# Redesigning a nanobody against a glyoxalase

The target is a glyoxalase from Spirosomataceae. The site is a helical surface that mixes small nonpolar side chains with polar and charged ones.

Target sequence: MEQSPEAFQNGTLRSILKLHNDLFTSLFRNYLVKRKQGGPDGRFARITQPEQVAYIDHTIRTDQKFKNLLVGTVVGQFTTAELSAFLADEAELTRRIVGMIIDRLSSQLTLLIRADQAAE

Starting binder, a 121-residue nanobody: EVQLLESGGGLVQPGGSLRLSCAASGFTFSDYQMSWVRQAPGKGPEWVSGIFAYTDSAYYAASVKGRFTISRDNSKNTLYLQMNSLRAEDTAVYYCARNDFAYGRIIFDPRGQGTLVTVSS

In silico complex, binder last:
């Protein structure tokens, strides 16, 4: 039977994002480092919380290479049955993946401003 | 085609409460983080509160934390701001906005006329 976008979001997507949370926070910290924005002394750490949240939203929605990396990382966690469900409503579910990643990162700002373990 | 219509403002005494509403149309409301921004007479815009699109999390300016509660109802395409323990300094026109960001600055995209909140004894 068809699975609604909401059912797929709440069952499959939320579980993948929760289980692999460290993967997504690590990818974003690395993105910041590559842009010379990262770490406790970087520009991202020194702007206000609403600016940090807005930066995450804007960056993920407008940097297509980075957006595709994040979406692909989620899709790469699917079983073949989950992939089939995703592909049946790909445009809608991709939009939901993007928004859910943005929200998850935005709710964990302290993890995004931590010093890189490699830097220590 | 984005439209945001704020309502619920009015005159209230210090310590009072108001609940603001923002009716959204012209975009998929449930996909976007939303904010309340206020502008007091003769001053620039001040961010008040934000709410995430896909989690139940909200965040607040220090000046309103503990007094204001942002919420949303995606089935009604409506954003809310419950304002308690109002103070004279909360007097402003209140706007809802989708979040945006350019070059280290918050750029909020308010589309409505806002709703006036006046806190005066």

Nobody has measured binding here: every structure and outcome is a computed prediction. Residues are numbered sequentially along each chain, without an antibody numbering scheme.

At the start, the binder's CDR2 loop gathers around target D103, with F52 and Y54 both lying against it. Framework W47, CDR2's Y59, and CDR3's F101 and I106 meet the target between Q49 and H58. Each trial edits the working design, the best so far, and is compared with it.

## Trial 1

Q: Is the T55V, D100G variant predicted to bind the target more strongly?

A: Yes, it appears to bind more strongly in the model. In CDR2, T55 makes a backbone hydrogen bond to target D103, whereas the similarly sized but nonpolar valine rests against that residue. CDR3 position 100 only grazes target A54 before and after, and binder D31 gains contact with target R95. Closer packing or a more flexible loop could help, but neither edit is tested alone. Both enter the working design.

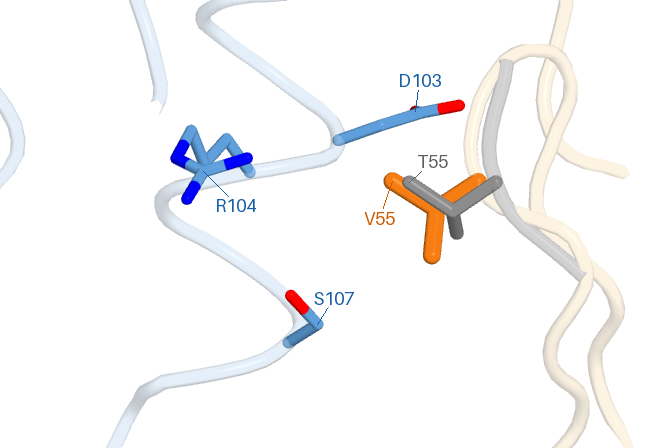
T55V beside target D103, R104 and S107, with the old side chain gray, the new one orange and target residues blue. These views use one predicted model apiece and draw its polar contacts as dashes; the text follows the consensus of the predictions, so the two can differ.

## Trial 2

Q: Do Q33L and Y103T strengthen binding to the target?

A: No, predicted binding stays about the same. In CDR1, leucine cannot keep Q33's hydrogen bonds to target D103 and S106, and only brushes target V53. Binder position 103, in CDR3, has no lasting contact either way, and binder D31 loses target R95. Those hydrogen bonds seem dispensable here, but neither edit is kept.

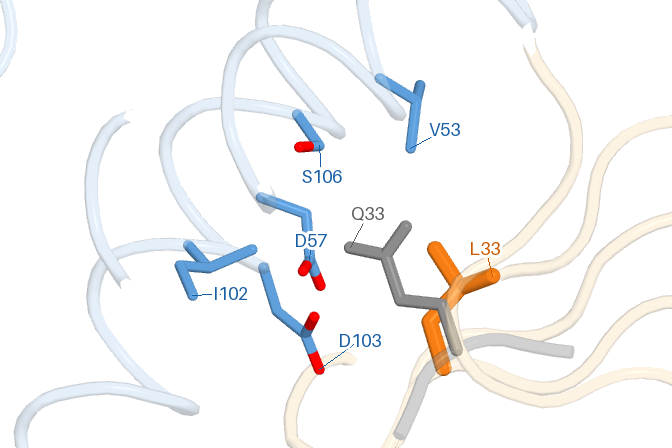
Q33L with target V53, D57, I102, D103 and S106.

## Trial 3

Q: Is binding diminished in the F52Y, Y54R variant?

A: Yes, predicted binding is greatly diminished. In the working design, F52 lies against target V53, D103, S106 and S107, while Y54 covers target Q9, R96, G99, M100 and D103. The variant cannot be placed reliably, so its contacts are unknown. An added hydroxyl might crowd position 52, or arginine might be repelled by target R96. Both edits are dropped.

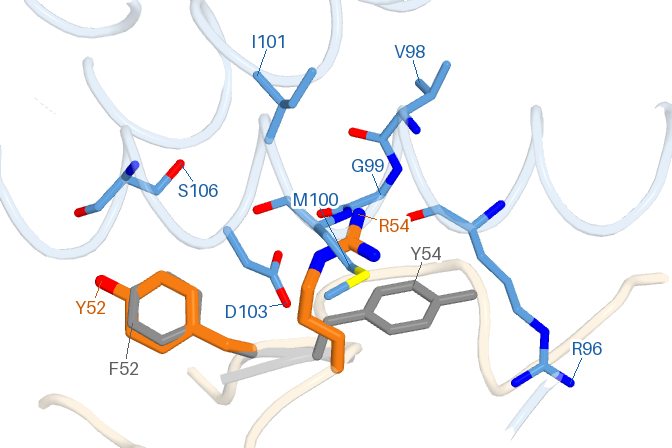
F52Y and Y54R laid onto the earlier pose, with target residues including R96, G99, M100, D103 and S106.

## Trial 4

Q: If we introduce Y54R and R105N, should we expect the binder to improve?

A: No, expect a steep decline. Binder R54 keeps a backbone hydrogen bond to target D103 and bonds to target Q9, but it no longer covers G99 and M100, and it brings positive charge close to target R96. In CDR3, R105N gives up a faint contact with target E51, while binder D31 loses target R95. Lost ring packing and charge repulsion are plausible causes, though R105N may contribute. Neither edit is kept.

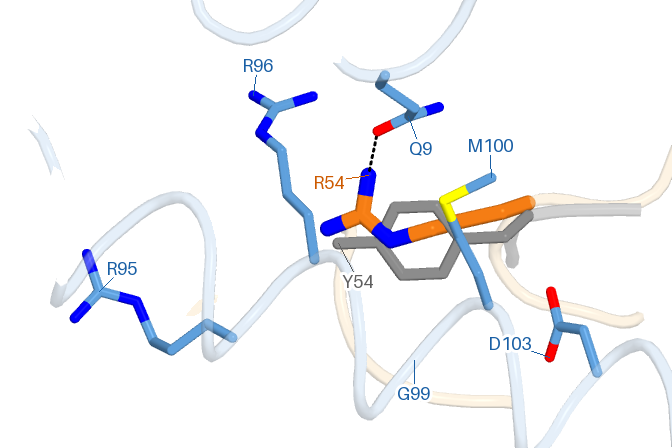
Y54R among target Q9, R95, R96, G99, M100 and D103.

## Trial 5

Q: What's the likely effect of F52L with Y59E?

A: Likely a large loss in predicted binding. Two CDR2 rings disappear: F52, beside target V53 and D103, and Y59, against target Q49, P50 and V53. No trustworthy pose emerges, but leucine offers less surface than phenylalanine, and charged glutamate seems a poor partner for proline and valine. The working design stands.

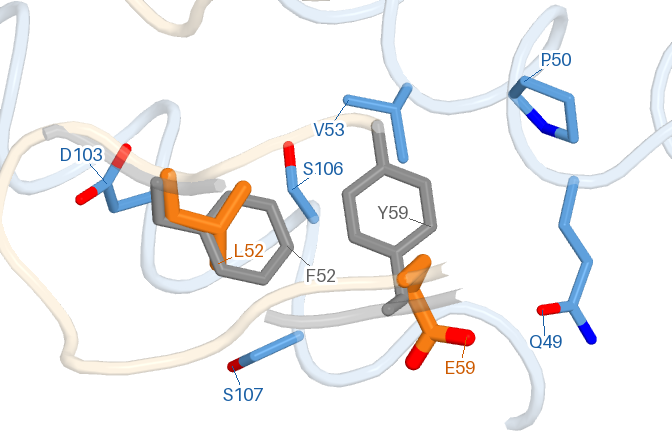
F52L and Y59E with target Q49, P50, V53, D103, S106 and S107.

## Trial 6

Q: Do Y54L and R105K weaken the interaction with the target?

A: Yes, they sharply weaken the modelled interaction. R105K preserves the charge of a residue that hardly reaches target E51, while Y54L removes the broad ring over target G99 and M100. That makes Y54L the likelier cause, although the variant's placement is too uncertain to confirm it. Both edits are discarded.

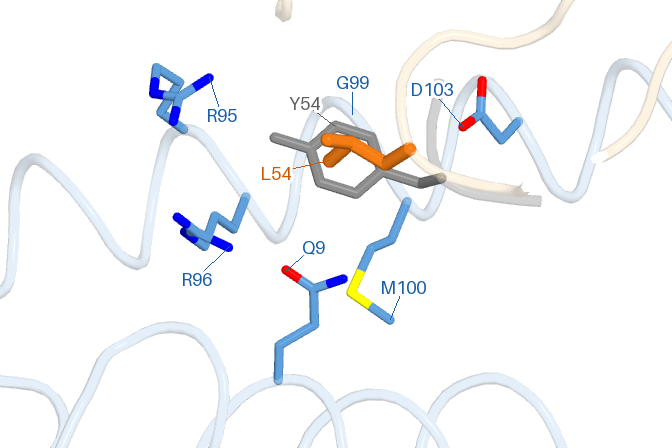
Y54L with target Q9, R95, R96, G99, M100 and D103.

## Trial 7

Q: Is the T28W, V55R variant predicted to bind more strongly?

A: No, it is predicted to bind more weakly. In CDR1, W28 leans on target R95, which threonine only skims. R55 keeps valine's contact with target D103 and adds hydrogen bonds to D103 and S107, but sits near the positively charged target R104. Binder Y59 also loses target Q49. Repulsion may outweigh the added contacts, though the tryptophan could share the blame. Neither edit is kept.

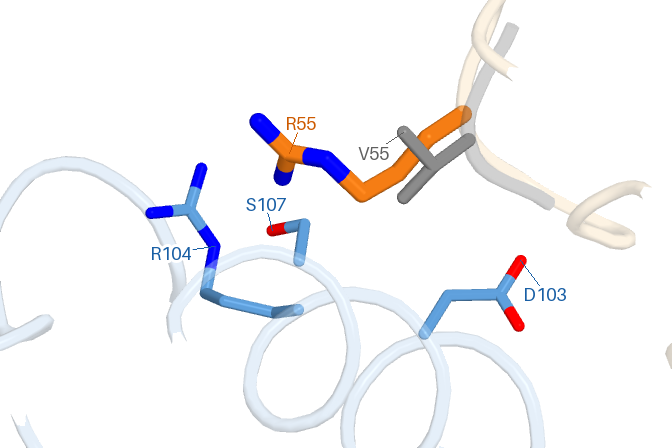
V55R beside target D103, R104 and S107.

## Trial 8

Q: Do Y103I and R105K strengthen binding to the target?

A: No, computed binding stays about the same. Binder I103 settles against target R43 and Y55, where tyrosine has no stable partner, and K105 loses arginine's slight touch on target E51. The working design is unchanged. R105K is tolerated here, which adds to the suspicion of Y54L in trial 6.

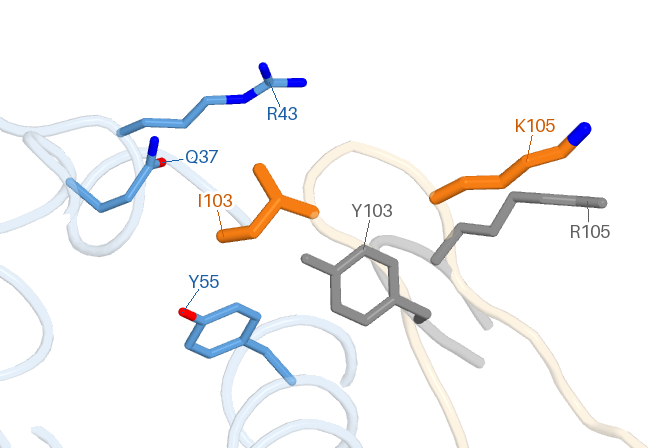
Y103I and R105K with target Q37, R43 and Y55, the old binder laid onto the new pose.

## Trial 9

Q: Is binding diminished in the F52L, N99S variant?

A: Yes, predicted binding is diminished. L52 still meets target D103, S106 and S107 but no longer reaches V53. In CDR3, N99S trades a glancing contact with target V53 for one with A54. Leucine may be too small to bridge the two stretches of target that phenylalanine spans, though its effect is not isolated. Both edits are dropped.

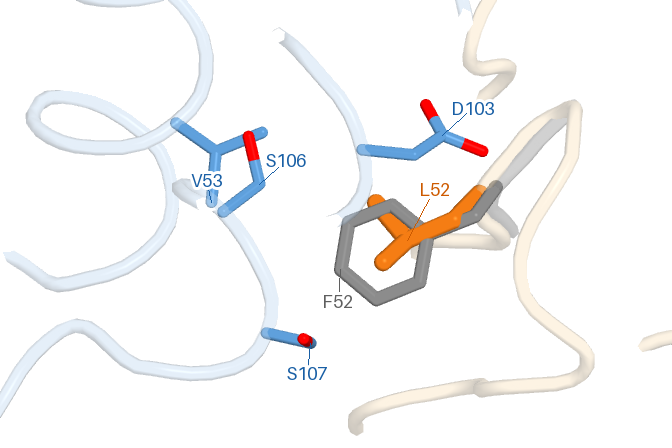
F52L with target V53, D103, S106 and S107.

## Trial 10

Q: If we introduce G100D and I106L, should we expect the binder to improve?

A: Yes, improvement is expected. The restored D100 lacks even glycine's light contact with target A54. Also in CDR3, L106 leaves isoleucine's partners, target P50 and E51, and merely brushes A54. These losses do not explain the gain.

Elsewhere, binder V55 gains target R104 and binder F101 gains target V53 and D57, while binder D31 and Y54 lose target R95 and R96, respectively. The loops may be settling into a better fit. Both edits enter the working design.

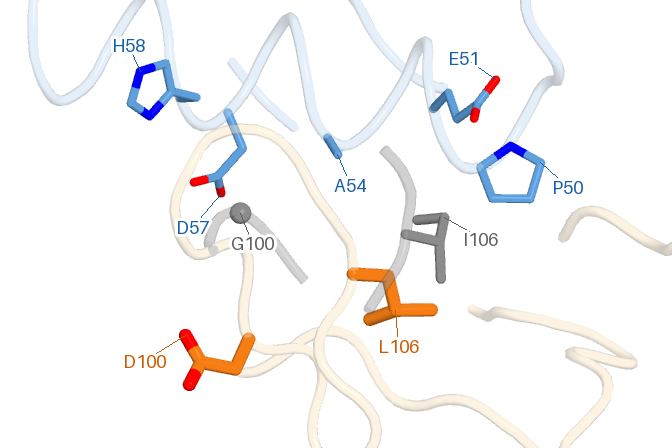
I106L and G100D with target P50, E51, A54, D57 and H58.

## Trial 11

Q: What's the likely effect of F52I with Y103A?

A: Likely a large loss in computed binding. Binder Y103 only grazes target H58, whereas F52 spans target V53, D103, S106 and S107. The variant has no dependable pose, but a branched isoleucine plausibly fits badly where a flat ring sits. Neither edit is kept.

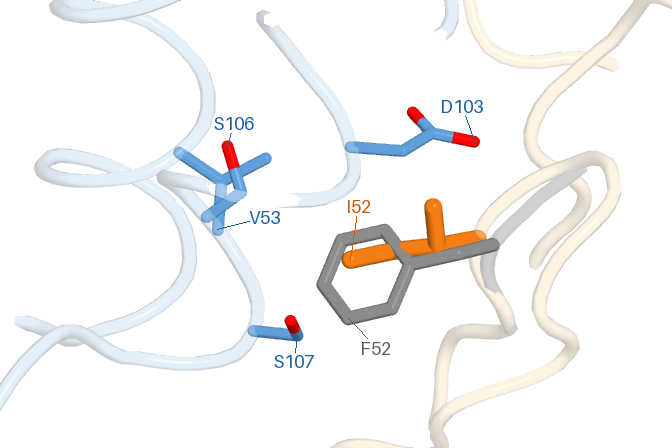
F52I laid onto the earlier pose, with target V53, D103, S106 and S107.

## Trial 12

Q: Do Y59F and F101M weaken the interaction with the target?

A: Yes, they weaken the predicted interaction. Without the hydroxyl, F59 keeps target V53 but loses Q49. Flexible M101 holds none of F101's contacts with target V53, A54 and D57.

The binder also shifts: its D31 and Y32 reach target R61 and its Q33 bonds to target S106, while F52 loses target V53 and V55 loses target R104. One or both of the original residues probably help hold the orientation. The working design stands.

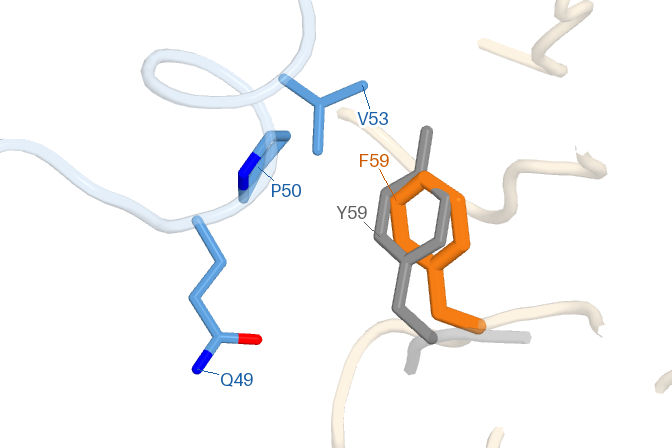
Y59F beside target Q49, P50 and V53.

## Trial 13

Q: Is the S57A, Y103G variant predicted to bind more strongly?

A: Yes, the prediction is for stronger binding. Before and after, CDR2 position 57 just skims target S107, and binder position 103 just skims target H58. Binder Y59 regains target P50. Smaller side chains at the rim may let the central residues seat better, but the contacts explain little. Both edits are carried forward.

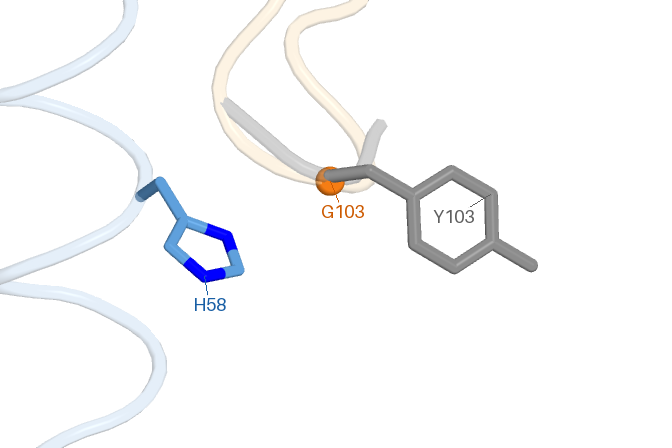
Y103G beside target H58.

## Trial 14

Q: Do Y54F and F101Y strengthen binding to the target?

A: No, modelled binding gets weaker. F54 retains tyrosine's contacts with target Q9, G99, M100 and D103, along with the backbone hydrogen bonds to R14 and D103. Y101 keeps target A54 and D57 but loses V53. The added hydroxyl may displace that ring, though removing the hydroxyl at position 54 could have a cost the contacts do not show. Neither edit is kept.

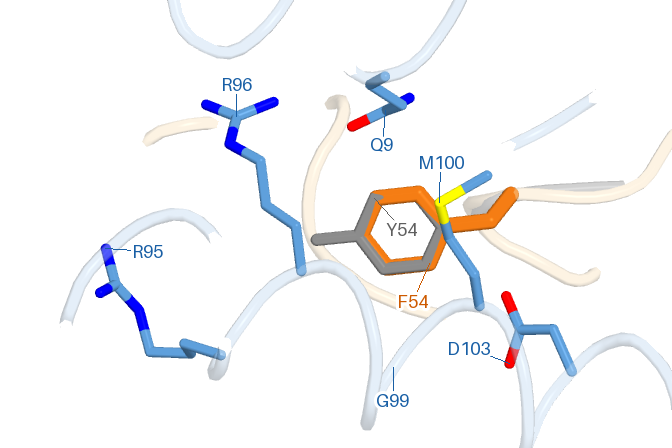
Y54F among target Q9, R95, R96, G99, M100 and D103.

## Trial 15

Q: Is binding diminished in the Y54L, F101M variant?

A: Yes, expected binding is severely diminished. The binder gives up one ring over target G99 and M100 and another over target V53, A54 and D57, and no convincing pose remains. Each edit also appears in an earlier losing pair, consistent with both surfaces preferring aromatic partners. Both are discarded.

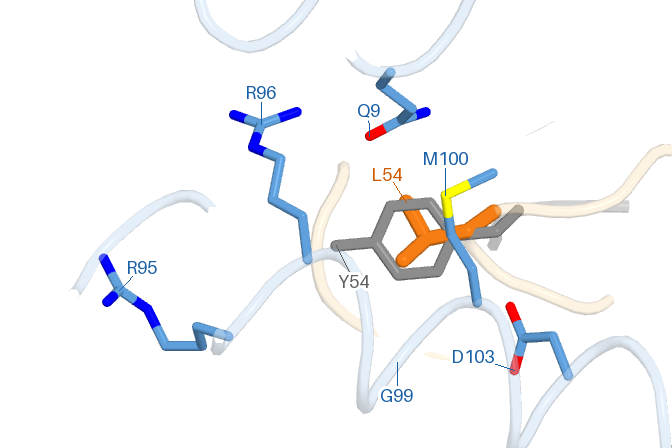
Y54L shown with target Q9, R95, R96, G99, M100 and D103.

## What this target wants

The best design overall comes from trial 13 and is predicted to be far better than the start, with a confidently modelled interface. It carries T55V, S57A, Y103G and I106L, and position 100 is back to aspartate.

Final sequence: EVQLLESGGGLVQPGGSLRLSCAASGFTFSDYQMSWVRQAPGKGPEWVSGIFAYVDAAYYAASVKGRFTISRDNSKNTLYLQMNSLRAEDTAVYYCARNDFAGGRLIFDPRGQGTLVTVSS

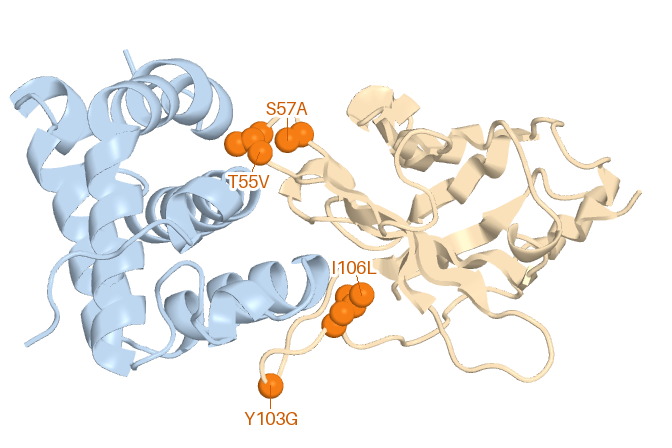
The final complex, with the target pale blue, the binder pale orange and side chains that differ from the start as orange spheres.

The predictions favor an aromatic core on the binder, although paired edits make each position's role an inference. F52 bridges target V53 and the helix bearing D103, and Y54 covers target G99 and M100. Y59 meets target Q49, P50 and V53, while F101 lies over target V53, A54 and D57.

Around that core, target D103 is hydrogen-bonded to binder Q33 and has backbone hydrogen bonds with binder A53 and Y54. Binder D31 forms a salt bridge with target R95, and binder W47 rests on target P50. The favored combinations put a compact valine at binder position 55, small residues at 57 and 103, and leucine at 106.

The predictions argue against replacing the core rings with aliphatic or charged side chains, and even swaps between phenylalanine and tyrosine appear only in losing variants. They also disfavor arginine at binder positions 54 and 55, where it faces the like charges of target R96 and R104.